Designing an antibody against a Bacteroidales thioredoxin

The target is a thioredoxin, a small redox protein, from Bacteroidales. Its binding site combines acidic helical surfaces with loops rich in small and nonpolar residues.

Target sequence: MAKVITDSSFTSELNENKVMVVEIGAPGCGPCKALSKTLEEIEPSFAEKVAFFNGDMGSGDVDDLCMEYRVMSAPTLLFFKDGELSEKMTGAVKKEQIEQKLNSLIG

Starting antibody Fv: VH: EVQLVESGGGLVKPGGSLKLSCAASGFTFSDYRMSWVRQTPEKRLEWVAMITKYRGLTYYPDSVKGRFTISRDNAKNTLYLQMSSLRSEDTAMYYCARGSKKRPNDYWGQGTLVTVSA VL: DIQMTQSPASQSASLGESVTITCLASQTVYTLLAWYQQKPGKSPQLLIYAADELDDGVPSRFSGSGSGTKFSFKISSLQAEDFVSYYCQQTLIFPYTFGGGTKLEIK

HC and LC mark the antibody's heavy and light chains, and residues without a prefix belong to the target. Numbering is sequential along each chain. All structures and outcomes here are computed predictions, plausible but untested by experiment.

Initially, the HC faces the acidic D61, D63, D64 and E68, while the LC covers the A26 to C29 loop, M57 and M72. Each variant is built on, and compared with, the best design so far, called the parent sequence.

1. With HC R55Y and HC L57K in place, predicted binding is weaker than for the parent sequence. HC R55, in CDR-H2, packs against D64, makes a backbone hydrogen bond to it and forms a salt bridge with E68. Tyrosine only grazes D7, T11 and D64. The lysine takes over the E68 bridge but gives up the leucine's packing, suggesting that charge pairing alone is not enough.

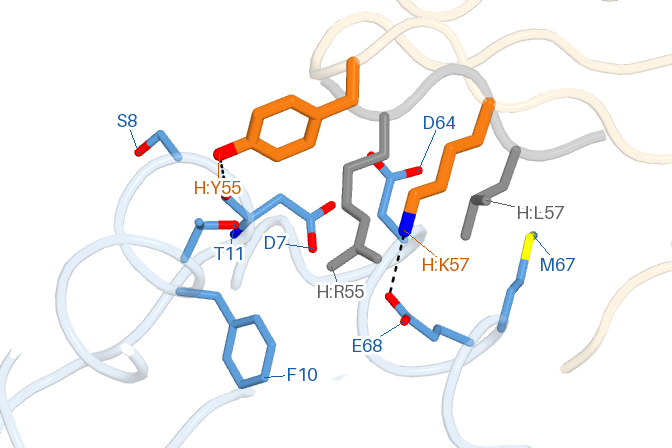
HC R55Y and HC L57K near target D7, D64 and E68, with old side chains gray, new ones orange and target residues blue. Here and below, any dashes link polar atoms that lie close in one sampled model; the text counts only contacts that most of the models share.

2. The expected effect of LC Y30R on affinity is severely detrimental. This CDR-L1 tyrosine lies against A26, C29 and A74 and hydrogen bonds to the A74 backbone. With arginine, the antibody cannot be placed reliably. A flexible, charged side chain probably suits this nonpolar patch poorly.

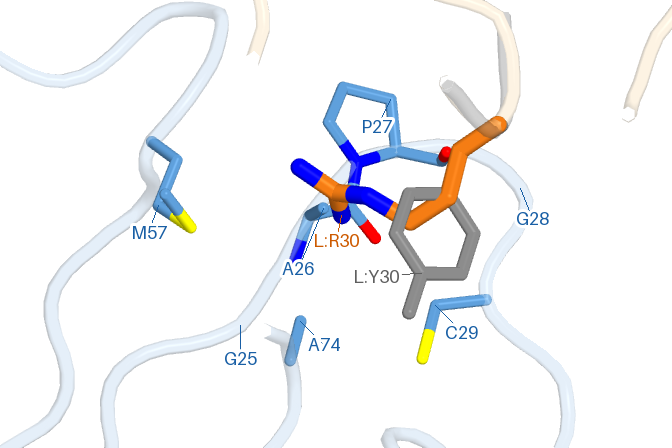
LC Y30R, laid onto the parent's pose, beside target A26, C29 and A74.

3. When HC L57D and LC T31I are introduced, modeled binding is greatly weakened. The isoleucine makes fuller contact with P27 than threonine does. However, the aspartate replaces a leucine resting on D64 and E68 with a negative charge beside D64, and HC M50 loses contact with M67. Repulsion is a likely cause, though neither substitution is tested alone.

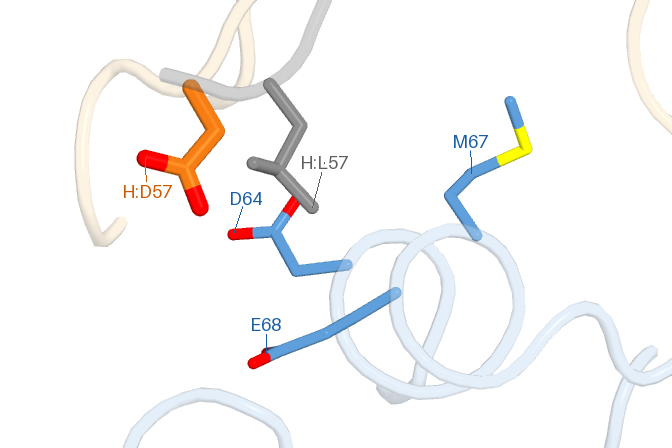
HC L57D beside target D64, M67 and E68.

4. Together, HC L57I, HC K101Y and LC T31Y are predicted to destabilize the complex. HC I57 keeps D64 but trades E68 for M67. Both tyrosines replace glancing contacts, with HC Y101 settling against G58 and S59 and LC Y31 against G28. These contacts do not explain the loss.

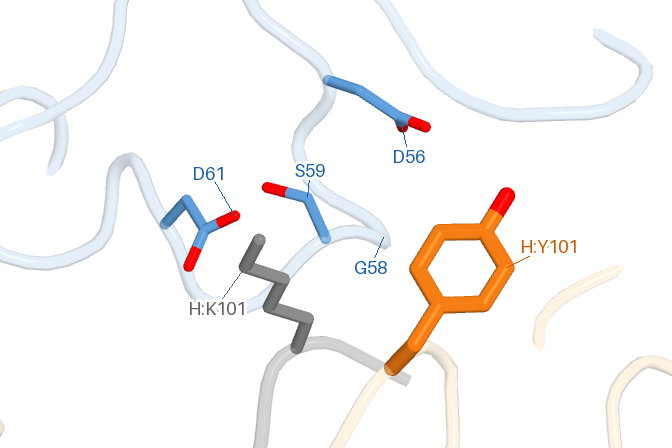
HC K101Y with target D56, G58, S59 and D61.

5. After HC R55S, the antibody is expected to lose affinity relative to the parent sequence. Serine makes no lasting contact with the target, giving up the arginine's hold on D64 and E68. It seems to lack both the reach and the charge for this acidic helix.

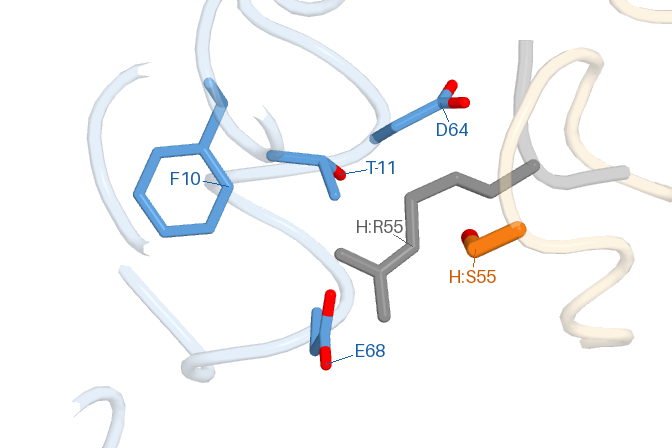
HC R55S with target F10, T11, D64 and E68.

6. The modeled complex suggests that LC Y30F tightens binding. Removing the hydroxyl costs the hydrogen bond to A74, but the ring stays against A26, C29 and A74 and now meets G28. Elsewhere, HC K101 gains contact with S59. The patch apparently prefers a purely nonpolar ring, and this variant becomes the parent sequence.

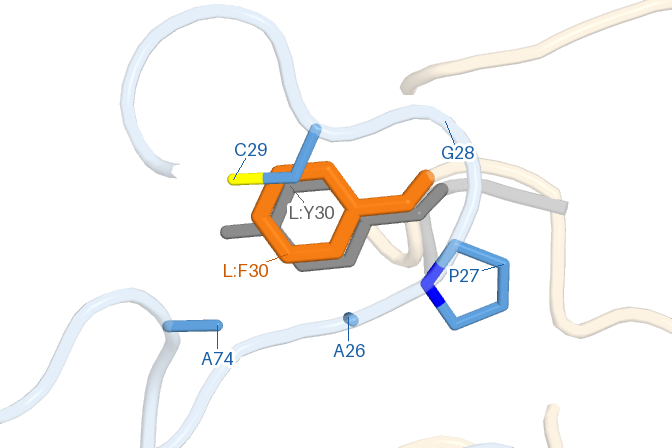
LC Y30F beside target A26 to C29 and A74.

7. With LC L32F, LC I93L and LC F94Y in place, predicted binding is much weaker. LC F32 keeps the contacts with P27 and G58, and LC L93 keeps M72. LC Y94 stays on M67 and hydrogen bonds to its backbone but leaves D63, while HC K101 loses its packing on S59. Such modest shifts do not readily account for so large a drop.

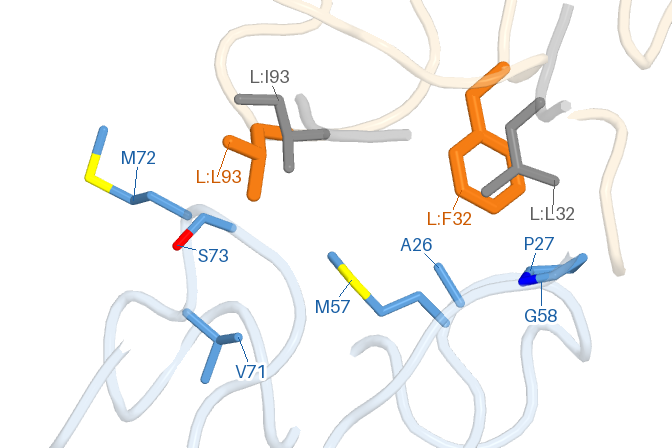
LC L32F and LC I93L near target P27, G58 and M72.

8. The computed effect of HC R55G on affinity is strongly detrimental. The arginine's salt bridges to D64 and E68 vanish, and glycine offers no stable contact in return. HC T52 also loses its hold on D63 and D64, and HC Y54 comes away from D7. Glycine's flexibility may unsettle CDR-H2 as a whole.

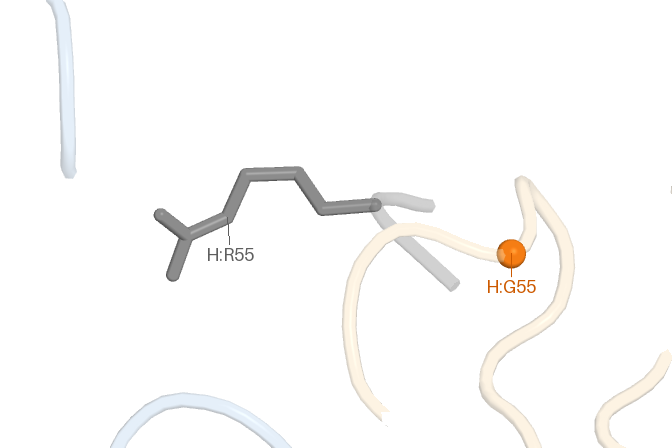
HC R55G, with the parent antibody laid onto the variant's pose.

9. When HC R33L is introduced, predicted binding is weakened. This CDR-H1 arginine forms a salt bridge with D63, whereas leucine simply rests against D63 and M67. CDR-H2 contacts shift too: HC K53 switches from D61 to D7, and HC T52 loses its hydrogen bond to D64. Nonpolar contact seems a poor replacement for pairing with the charge of D63.

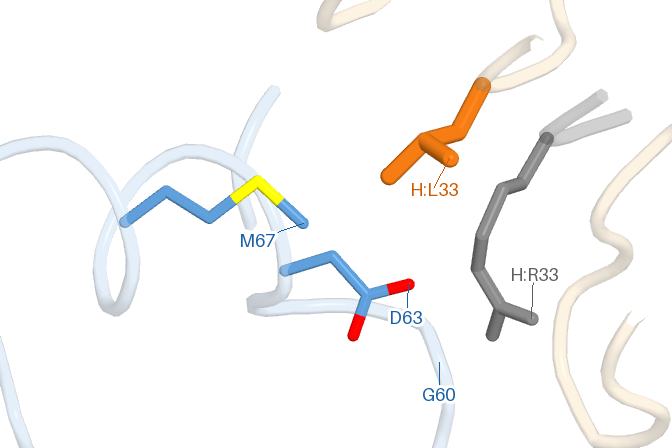
HC R33L beside target G60, D63 and M67.

10. HC K53S combined with LC F94Y is predicted to stabilize the complex. Serine gives up the lysine's salt bridge to D61 and finds no consistent partner. In CDR-L3, the tyrosine keeps M67 and exchanges D63 for M72. An aromatic ring against both methionines may be favorable, but the credit cannot be divided between the substitutions. Both enter the parent sequence.

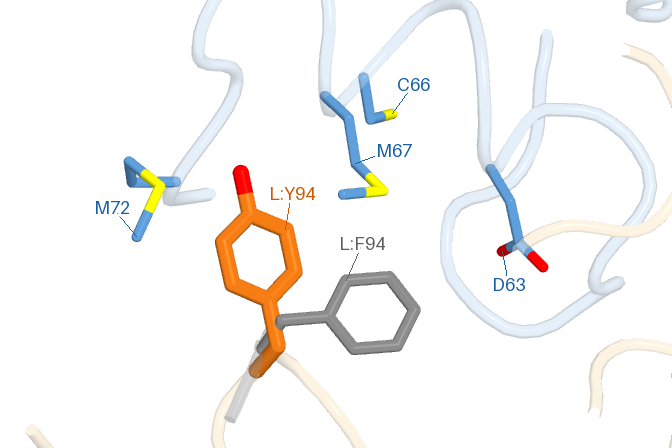
LC F94Y with target D63, C66, M67 and M72.

11. After HC Y54I, LC F30S and LC L32V, the antibody is expected to suffer a large loss in affinity. In the parent sequence, HC Y54 covers D7 and S8, LC F30 the patch around C29, and LC L32 both P27 and G58. The variant has no dependable modeled position. Every replacement is smaller, so lost packing is a reasonable guess.

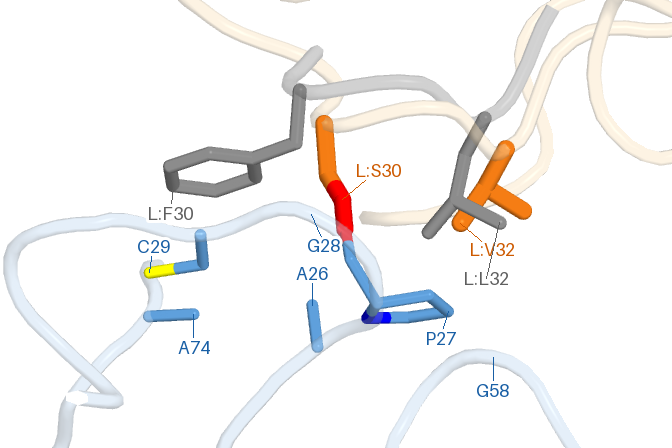
LC F30S and LC L32V near target P27, C29, G58 and A74.

12. The model suggests that LC F30N with LC L32Q greatly loosens binding. Polar amides replace the hydrophobic side chains covering A26 to C29, G58 and A74, and the antibody's placement becomes uncertain. This surface probably offers too little to repay amides for shedding their water.

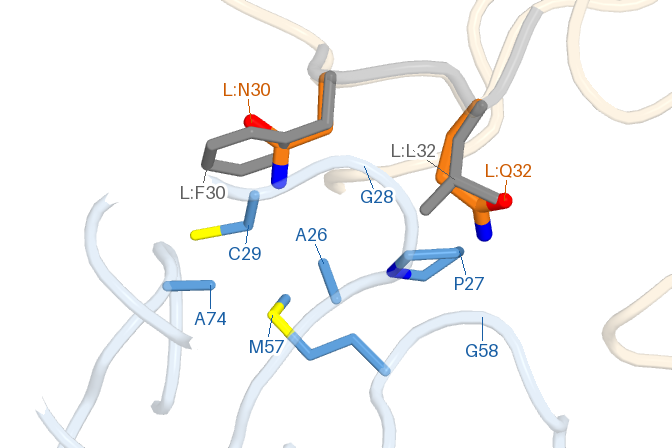
LC F30N and LC L32Q, laid onto the parent's pose, near target P27, C29, G58 and A74.

13. With LC F30Y in place, predicted binding is weaker than for the parent sequence. The ring keeps the same neighbors and regains the hydrogen bond to the A74 backbone, while LC Y94 loses M72. This agrees with variant 6: accommodating the hydroxyl may cost more than its hydrogen bond returns.

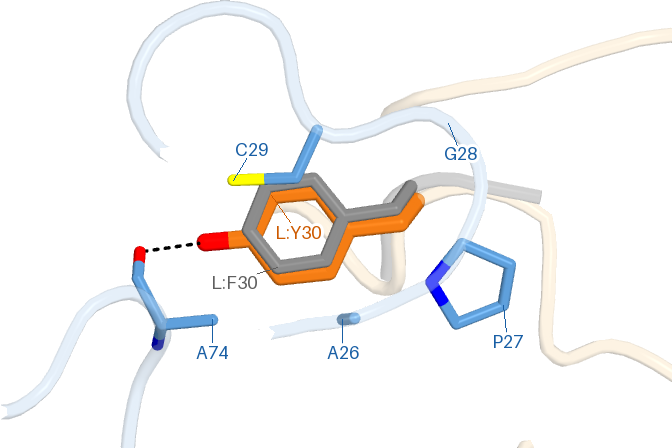
LC F30Y beside target A26 to C29 and A74.

14. The expected effect of HC S100G, HC K102Y and LC T31L on affinity is beneficial. In CDR-H3, HC K102 only skims G58 and S59. Its tyrosine replacement lies against P27, D56, G58 and S59, hydrogen bonds to D56, and pairs backbone to backbone with G58 and S59. HC G100 brushes S59, where serine has no regular contact. LC L31 hydrogen bonds to the P27 backbone, as threonine does, and adds packing on P27 and G28. HC R33 also gains G58 and G60, although LC L32 loses G58. The tyrosine changes the contacts most, but its contribution is not isolated. All three substitutions carry forward.

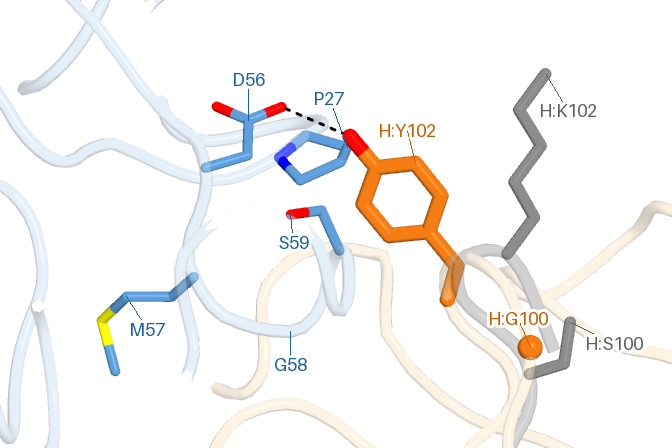
HC K102Y and HC S100G with target P27 and D56 to S59.

15. When HC G100N, LC F30R and LC I93L are introduced, predicted binding is sharply weakened. The replaced residues sit by S59, on the C29 patch, and against M57 and M72, respectively. No trustworthy structure emerges to show new contacts. Given variant 2, the arginine is the leading suspect, though the others may contribute.

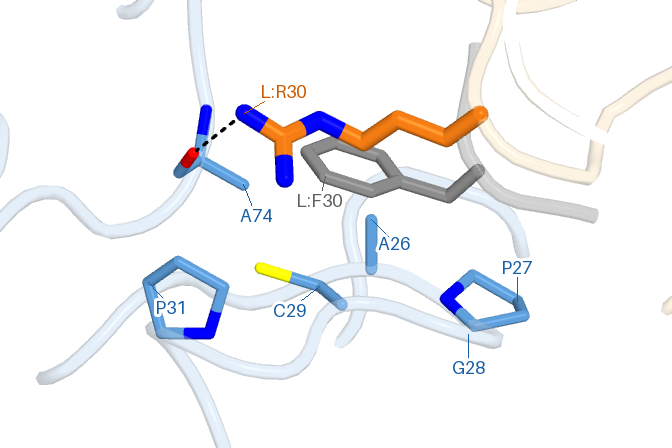
LC F30R with target A26 to C29, P31 and A74.

The best design is variant 14, which is predicted to bind far better than the starting antibody and has a confidently modeled interface. It carries HC K53S, HC S100G, HC K102Y, LC Y30F, LC T31L and LC F94Y.

Final sequence: VH: EVQLVESGGGLVKPGGSLKLSCAASGFTFSDYRMSWVRQTPEKRLEWVAMITSYRGLTYYPDSVKGRFTISRDNAKNTLYLQMSSLRSEDTAMYYCARGGKYRPNDYWGQGTLVTVSA VL: DIQMTQSPASQSASLGESVTITCLASQTVFLLLAWYQQKPGKSPQLLIYAADELDDGVPSRFSGSGSGTKFSFKISSLQAEDFVSYYCQQTLIYPYTFGGGTKLEIK

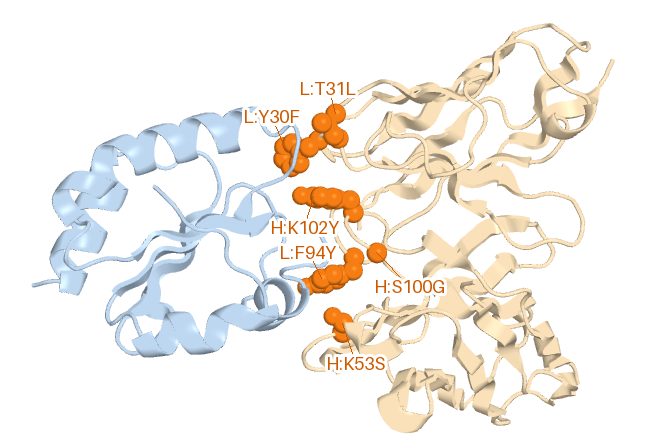
The final complex, with the target pale blue, the antibody pale orange and side chains that differ from the start as orange spheres.

For this target, the predictions favor a nonpolar aromatic ring at LC 30, against A26, G28, C29 and A74, with phenylalanine preferred over tyrosine. They also favor arginines at HC 33 and HC 55, reaching D63, D64 and E68. Single substitutions support all three choices.

Evidence from combined substitutions is less direct. It favors tyrosine at HC 102 along the D56 to S59 loop, with glycine at HC 100, and leucine at LC 31 against P27 and G28. Tyrosine at LC 94, against M67 and M72, is favored alongside HC K53S, though it also appears in a losing combination. The leucines at HC 57 and LC 32 and the isoleucine at LC 93 look worth keeping.

The predictions disfavor charged or small polar residues at LC 30, replacing either key arginine, and probably a negative charge beside D64. An added hydrogen bond or contact does not by itself ensure better predicted binding.